# Side-chain swaps in a minibinder for YabP

Target, sporulation protein YabP from Eubacteriales (possibly a single domain): MDTKKHTLSMIERKRLVITGVKEVFSFDEEEIELEIFEEGYMFLQGMDLHIVKMNVDTGELVVEGLISEIAYEEITTKKKSSVFGFFNK

Starting binder, 94 residues: SKKLKEKAKELREIYFENKDTLKELAEKAKDGDLGQLIFRILDRFLGNEDVDDEQAERVARAAIKELKRLELSDEDEEEVEEIAERFEKVLRAN

Folding the sequences together gives this model.
Amino acid sequence: MDTKKHTLSMIERKRLVITGVKEVFSFDEEEIELEIFEEGYMFLQGMDLHIVKMNVDTGELVVEGLISEIAYEEITTKKKSSVFGFFNK
Amino acid sequence: SKKLKEKAKELREIYFENKDTLKELAEKAKDGDLGQLIFRILDRFLGNEDVDDEQAERVARAAIKELKRLELSDEDEEEVEEIAERFEKVLRAN
Repeated sequence: MDTKKHTLSMIERKRLVITGVKEVFSFDEEEIELEIFEEGYMFLQGMDLHIVKMNVDTGELVVEGLISEIAYEEITTKKKSSVFGFFNK
Repeated sequence: SKKLKEKAKELREIYFENKDTLKELAEKAKDGDLGQLIFRILDRFLGNEDVDDEQAERVARAAIKELKRLELSDEDEEEVEEIAERFEKVLRAN
């Protein structure tokens, strides 16, 4: 099996390791928007967020900061367009 | 506000003046995938005038901070610092 498996590992809401990441659409210190292979969109909310590591071959993304919310949104034809508009608006 | 609009315009101008250099520096980072992600985000939010000015400023602030954290050669780090300072002067303006 290659890189499609999605996992989350979090330590003290301060370090989050995410696998299965397809794309990072946007990030700032309070919010990160990404897409997960076969799982849809994922949103992180927090404070002082930053990306420590990226590996496109494994789809691994490491985020540090204080994480307050982790949410998923299912991919539909119109939802994908709406998510992009949200961050670009 | 007029201030935010002027900030976003200046940030975009700095980006376009340094776009090729930033792309090359990002590709040379030890974590090349992270470097390329940072450049892609800068291009998405500063290379496109249709992006909301407030979001462009917030994303630029975060991306420049991450750009300065990239592990590069001493010469390349100095170049990143010079470019980043131009962005930071605009971001600090009130």

The site lies mainly on the target's strand segments Glu23 to Asp28 and His50 to Asn55, with adjoining loop residues. It mixes hydrophobic side chains, such as Phe27, Ile51 and Met54, with acidic ones, and the binder meets it with helices 2 and 3. All structures and binding effects here are computed, and none is measured.

Each trial is compared with the reference, the best design so far, which is initially the starting binder.

## Trial 1: R61V

With R61V, binding is likely to be poorer. Neither arginine nor valine at this helix 3 position holds a steady target contact, so the contacts offer no explanation. Valine's lower helix propensity may contribute.

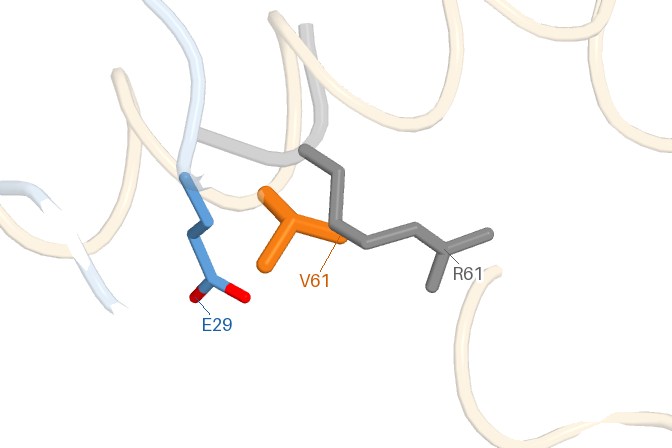
R61V near target Glu29, with the old side chain gray, the new one orange and target residues blue. Throughout, dashed lines are the polar contacts of just the one model drawn; some don't hold up in repeat predictions, and the text doesn't count them.

## Trial 2: A63I

A63I would probably compromise binding. Ala63, on helix 3, only grazes target Phe27, whereas isoleucine packs against it. The extra contact brings no benefit, perhaps because the branched side chain crowds the ring.

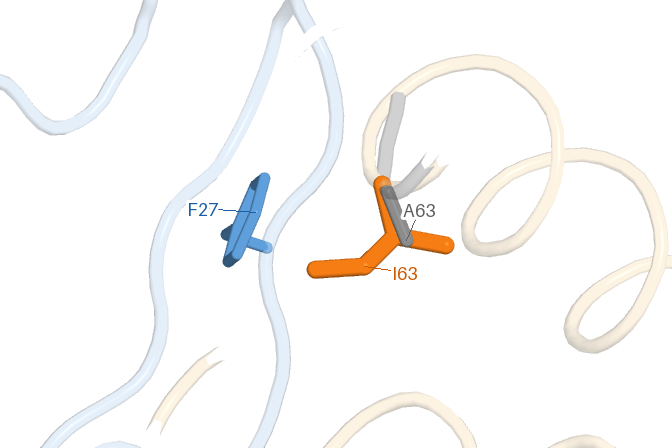
A63I beside target Phe27.

## Trial 3: D33M

The predicted effect of D33M is negative. Asp33, on helix 2, rests against target Met54, Asn55 and Val56 and hydrogen-bonds to the Val56 backbone. Methionine loses that bond and the Met54 contact, which suggests that a short polar group suits this spot.

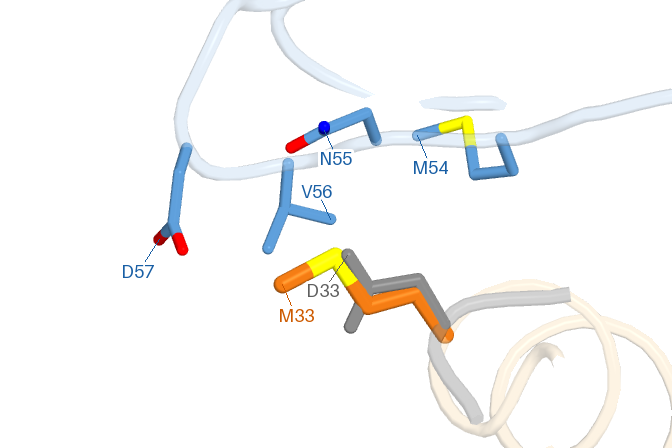
D33M with target Met54, Asn55, Val56 and Asp57.

## Trial 4: A63K

Carrying A63K, the binder is predicted to be severely impaired. Lysine packs on target Phe27 and bonds to its backbone, but other contacts shift. Despite some gains, binder Arg44 loses its bonds to target Glu23 and Val24, and binder Asp33 leaves target Asn55. As with isoleucine, there seems to be too little room.

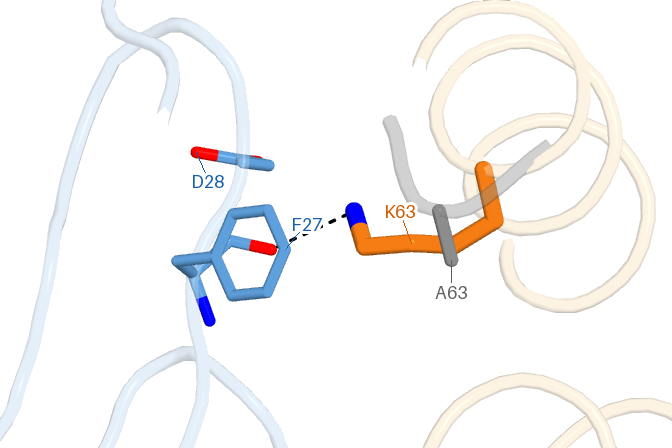
A63K with target Phe27 and Asp28.

## Trial 5: I41V

With I41V, binding is likely to be better. Valine keeps this helix 2 position against target Phe27, and binder Leu37 and Ile38 now reach the ring too. Removing a methylene plausibly lets the helix settle closer. This design becomes the reference.

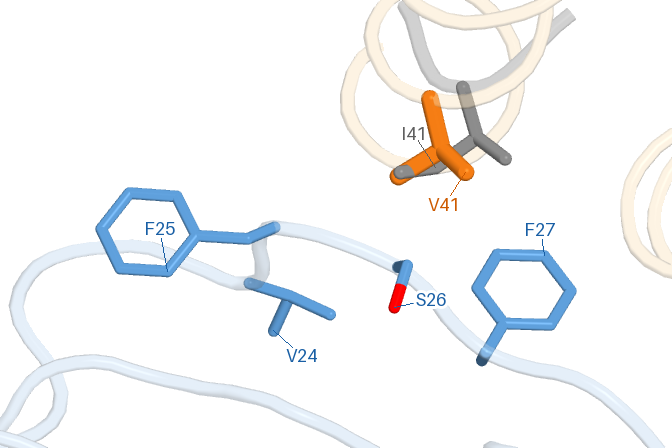
I41V with target Val24, Phe25, Ser26 and Phe27.

## Trial 6: L34M

L34M would probably weaken binding. Leu34, on helix 2, packs against target Ile51 and Val52, and methionine extends to Lys53 as well. Binder Leu37 gains target Ile51, but binder Asp31 loses its bond to the target's Met54 backbone and binder Ile38 leaves Phe27. The longer chain may unseat its neighbours.

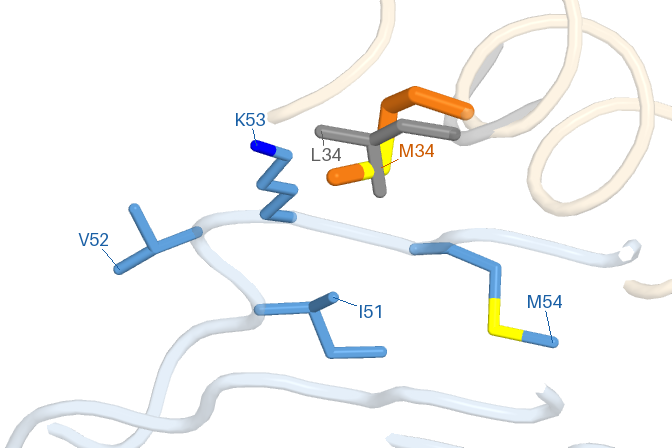
L34M with target Ile51, Val52, Lys53 and Met54.

## Trial 7: D31E and R44P

The predicted effect of D31E with R44P is strongly negative, and no reliable pose emerges. In the reference, the binder's loop residue Asp31 bonds to the target's Met54 backbone. Arg44, on helix 2, pairs with target Glu23, bonds to the Val24 and Phe25 backbone and packs on Phe25. A helix-breaking proline is a natural suspect, but the swaps cannot be separated.

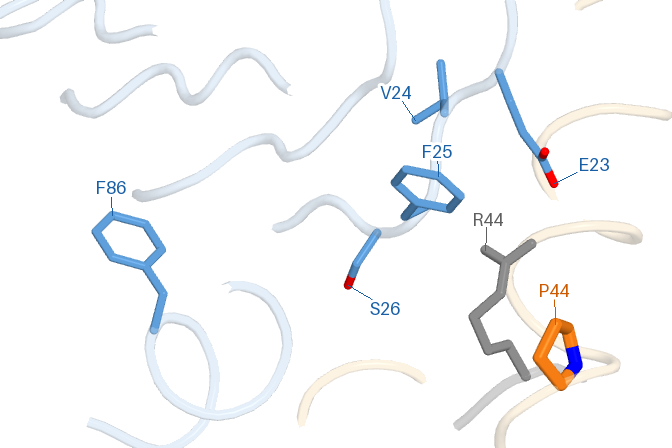
R44P with target Glu23, Val24, Phe25, Ser26 and Phe86.

## Trial 8: R58H

Carrying R58H, the binder is expected to bind about as well as the reference. On helix 3, a salt bridge to target Asp28 gives way to a hydrogen bond and packing against Asp28 and Phe87. Binder Phe45 and Gln55 also pick up target Phe84. The trade appears even, and Arg58 stays.

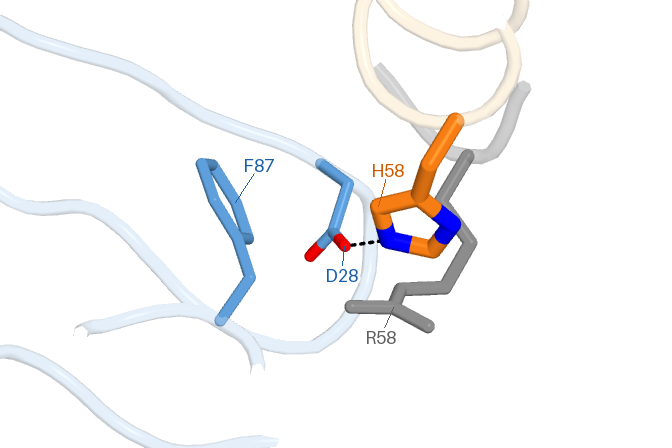
R58H with target Asp28 and Phe87.

## Trial 9: L34Y

With L34Y, binding is likely to be far poorer. The model finds no dependable pose, so there are no new contacts to read. A rigid ring may be too large for leucine's seat on target Ile51 and Val52.

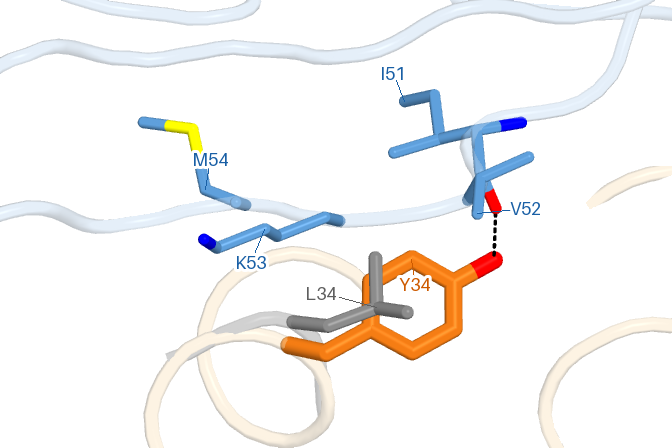
L34Y with target Ile51, Val52, Lys53 and Met54.

## Trial 10: R44M

R44M would probably compromise binding severely, and again the pose is uncertain. Methionine cannot reproduce arginine's salt bridge to target Glu23 or its backbone hydrogen bonds. A long, nonpolar chain may be a poor match for this exposed strand edge.

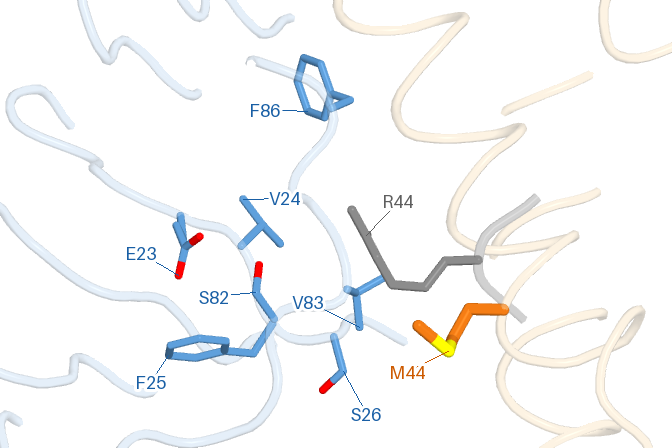
R44M with target Glu23, Val24, Phe25, Ser26, Ser82, Val83 and Phe86.

## Trial 11: A62G

The predicted effect of A62G is negative. Ala62, on helix 3, packs against target Phe27 and Asp28, which glycine scarcely reaches. Binder Arg58 and Lys65 gain packing on target Asp28 and Glu29, but this apparently cannot offset a missing methyl and a more flexible helix.

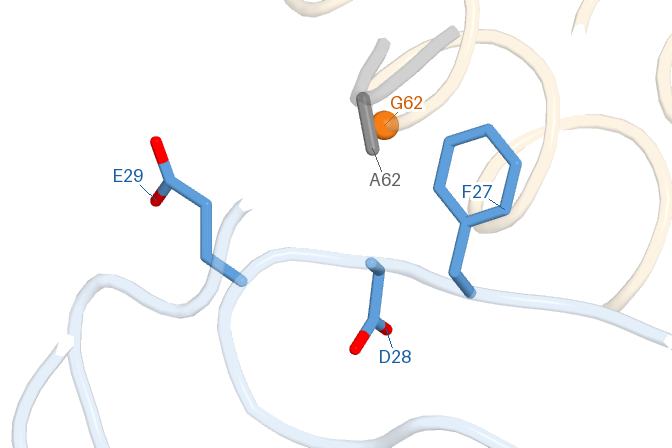
A62G with target Phe27, Asp28 and Glu29.

## Trial 12: R40Y

Carrying R40Y, the binder is predicted to be greatly impaired. Arg40, on helix 2, forms a salt bridge with target Glu23, while tyrosine makes no lasting contact. Losing that charge pairing is the likely cost.

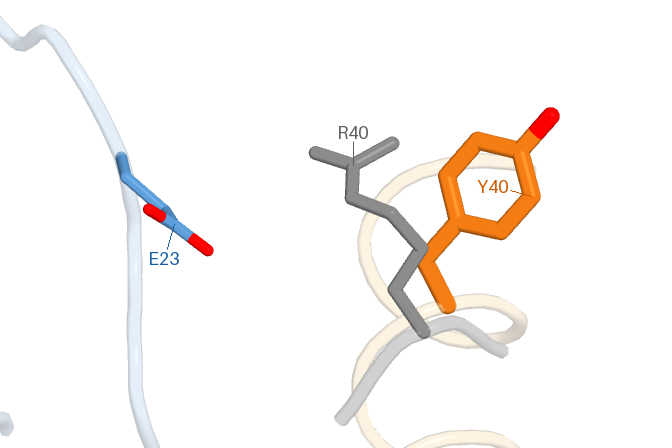
R40Y near target Glu23.

## Trial 13: L34K and F45L

With L34K and F45L, binding is likely to be poorer. Lys34 stays on target Ile51 and bonds to its backbone, but loses Val52. Further along helix 2, position 45 trades target Ser26 for Phe84. A charge on a hydrophobic patch could be costly, as could the missing ring, and neither swap is isolated.

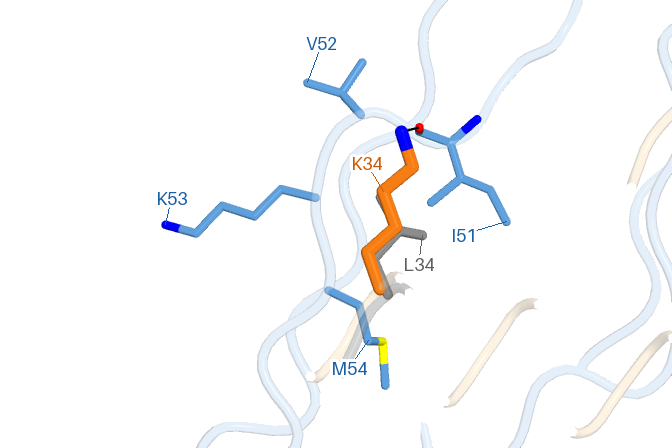
L34K with target Ile51, Val52, Lys53 and Met54.

## Trial 14: L37M and Q55K

L37M with Q55K would probably improve binding. On helix 2, Met37 keeps leucine's contacts with target Val24, Phe27 and Met54 and adds Ile51. On helix 3, Gln55 only brushes target Ser26, whereas Lys55 hydrogen-bonds to it and forms salt bridges with target Asp28 and Glu31. Binder Asp31 loses its backbone bond to target Met54.

Fuller packing and better charge matching are both plausible causes, so neither swap gets sole credit. Both enter the reference.

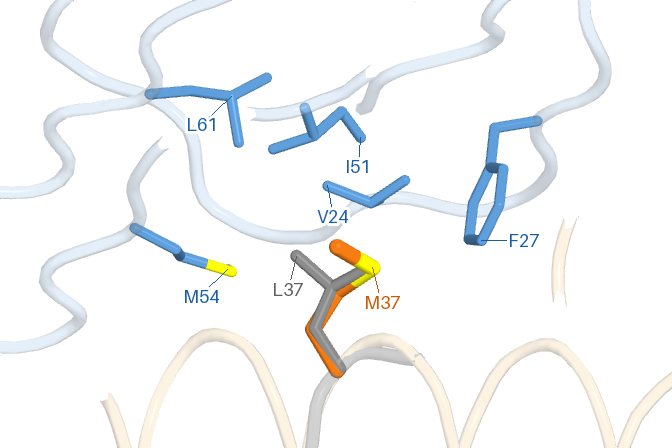
L37M with target Val24, Phe27, Ile51, Met54 and Leu61.

## Trial 15: L34A

The predicted effect of L34A is strongly negative. Alanine gives up leucine's packing on target Ile51 and only skims Met54, probably leaving a gap. With the larger replacements also faring worse, leucine's size and shape seem to matter.

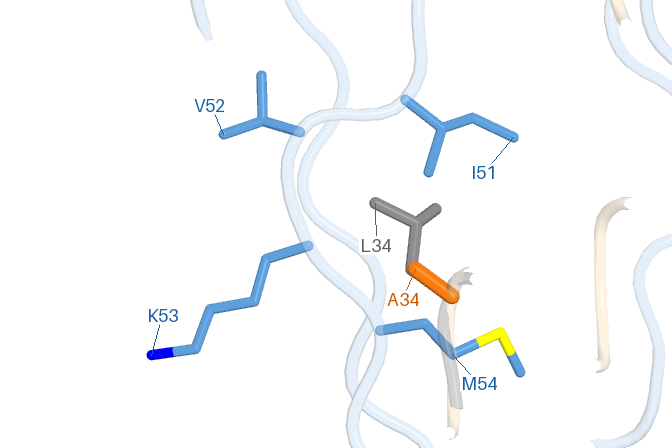
L34A with target Ile51, Val52, Lys53 and Met54.

## Trial 16: R44T

Carrying R44T, the binder is predicted to be essentially unchanged in binding. Threonine loses arginine's contacts with target Glu23, Val24 and Phe25 and packs on Phe84 instead. Binder Asp31 and Glu66 gain bonds to the backbone of target Met54 and Ile51, respectively, which may compensate.

Arginine's network is thus dispensable here and cannot by itself explain the methionine result. A small polar residue may be easier to accommodate, though the reference has also changed since then. Arg44 stays.

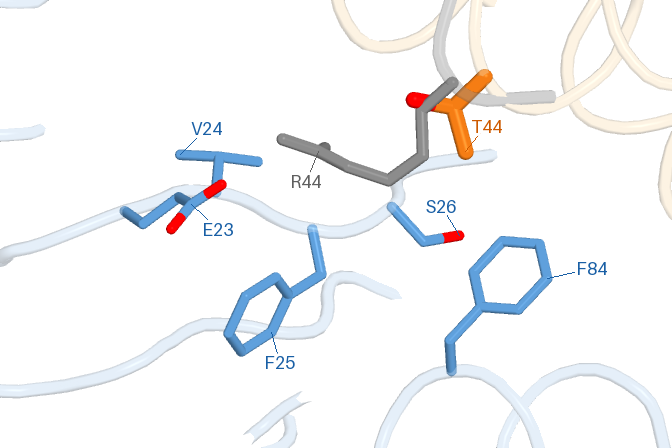
R44T with target Glu23, Val24, Phe25, Ser26 and Phe84.

## Trial 17: D33M

With D33M, now on the updated reference, binding is again likely to be poorer. Methionine touches target Asn55 and Val56 but loses Met54 and the Val56 backbone bond. The same loss in both settings supports a local preference for aspartate.

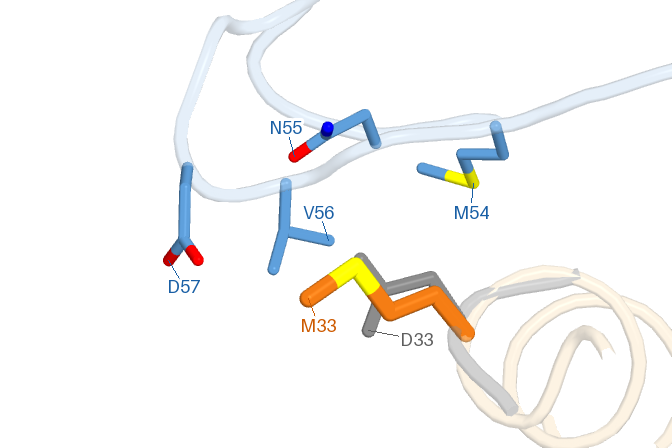
D33M with target Met54, Asn55, Val56 and Asp57.

## Trial 18: E66Q

E66Q would probably improve binding. Glu66, on helix 3, packs against target Phe27. Glutamine keeps that contact, adds His50 and Ile51, and hydrogen-bonds to the Ile51 backbone. A neutral amide is presumably easier to bury than a carboxylate, and it can donate a hydrogen bond. The swap is kept.

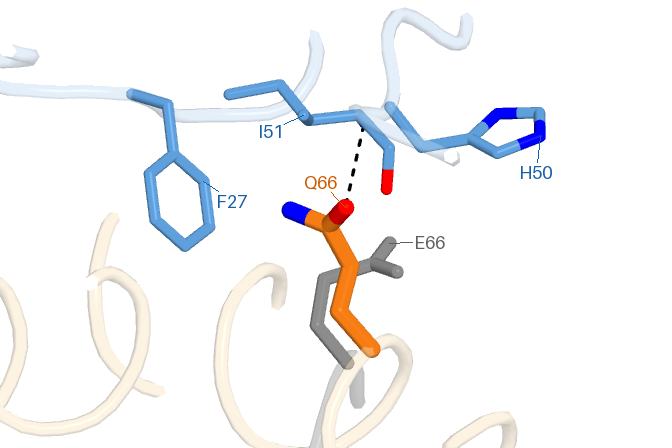
E66Q with target Phe27, His50 and Ile51.

## The resulting design

The best design carries L37M, I41V, Q55K and E66Q. It is predicted to bind far better than the starting binder, with a confidently modelled interface.

Final sequence: SKKLKEKAKELREIYFENKDTLKELAEKAKDGDLGQMIFRVLDRFLGNEDVDDEKAERVARAAIKQLKRLELSDEDEEEVEEIAERFEKVLRAN

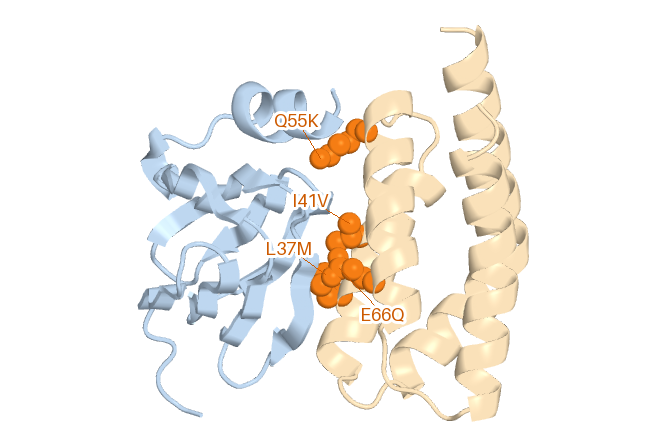
The whole final complex, with the target pale blue, the binder pale orange and side chains that differ from the start as orange spheres.

## What YabP wants from a binder

The predictions favor closely fitted packing around target Phe27, Ile51 and Met54. On the binder, that means leucine at 34, valine at 41 and alanines at 62 and 63, supported by Ile38 and Met37.

Around this patch, they favor positive charge facing the target's acids: binder Arg40 at Glu23, and binder Lys55 at Asp28 and Glu31, though Lys55 and Met37 are only tested together. Binder Asp33 and Gln66 supply hydrogen bonds to the backbone of target Val56 and Ile51. The binder's arginines at 44 and 58 are more negotiable, with threonine and histidine, respectively, performing comparably.

The predictions argue against bulk at binder position 63, glycine at 62, resizing Leu34, tyrosine at 40, and methionine at 33 or 44. They also favor keeping Arg61, despite its lack of steady target contact. Throughout, an added contact seems worthwhile only when the neighbouring side chains can still sit comfortably.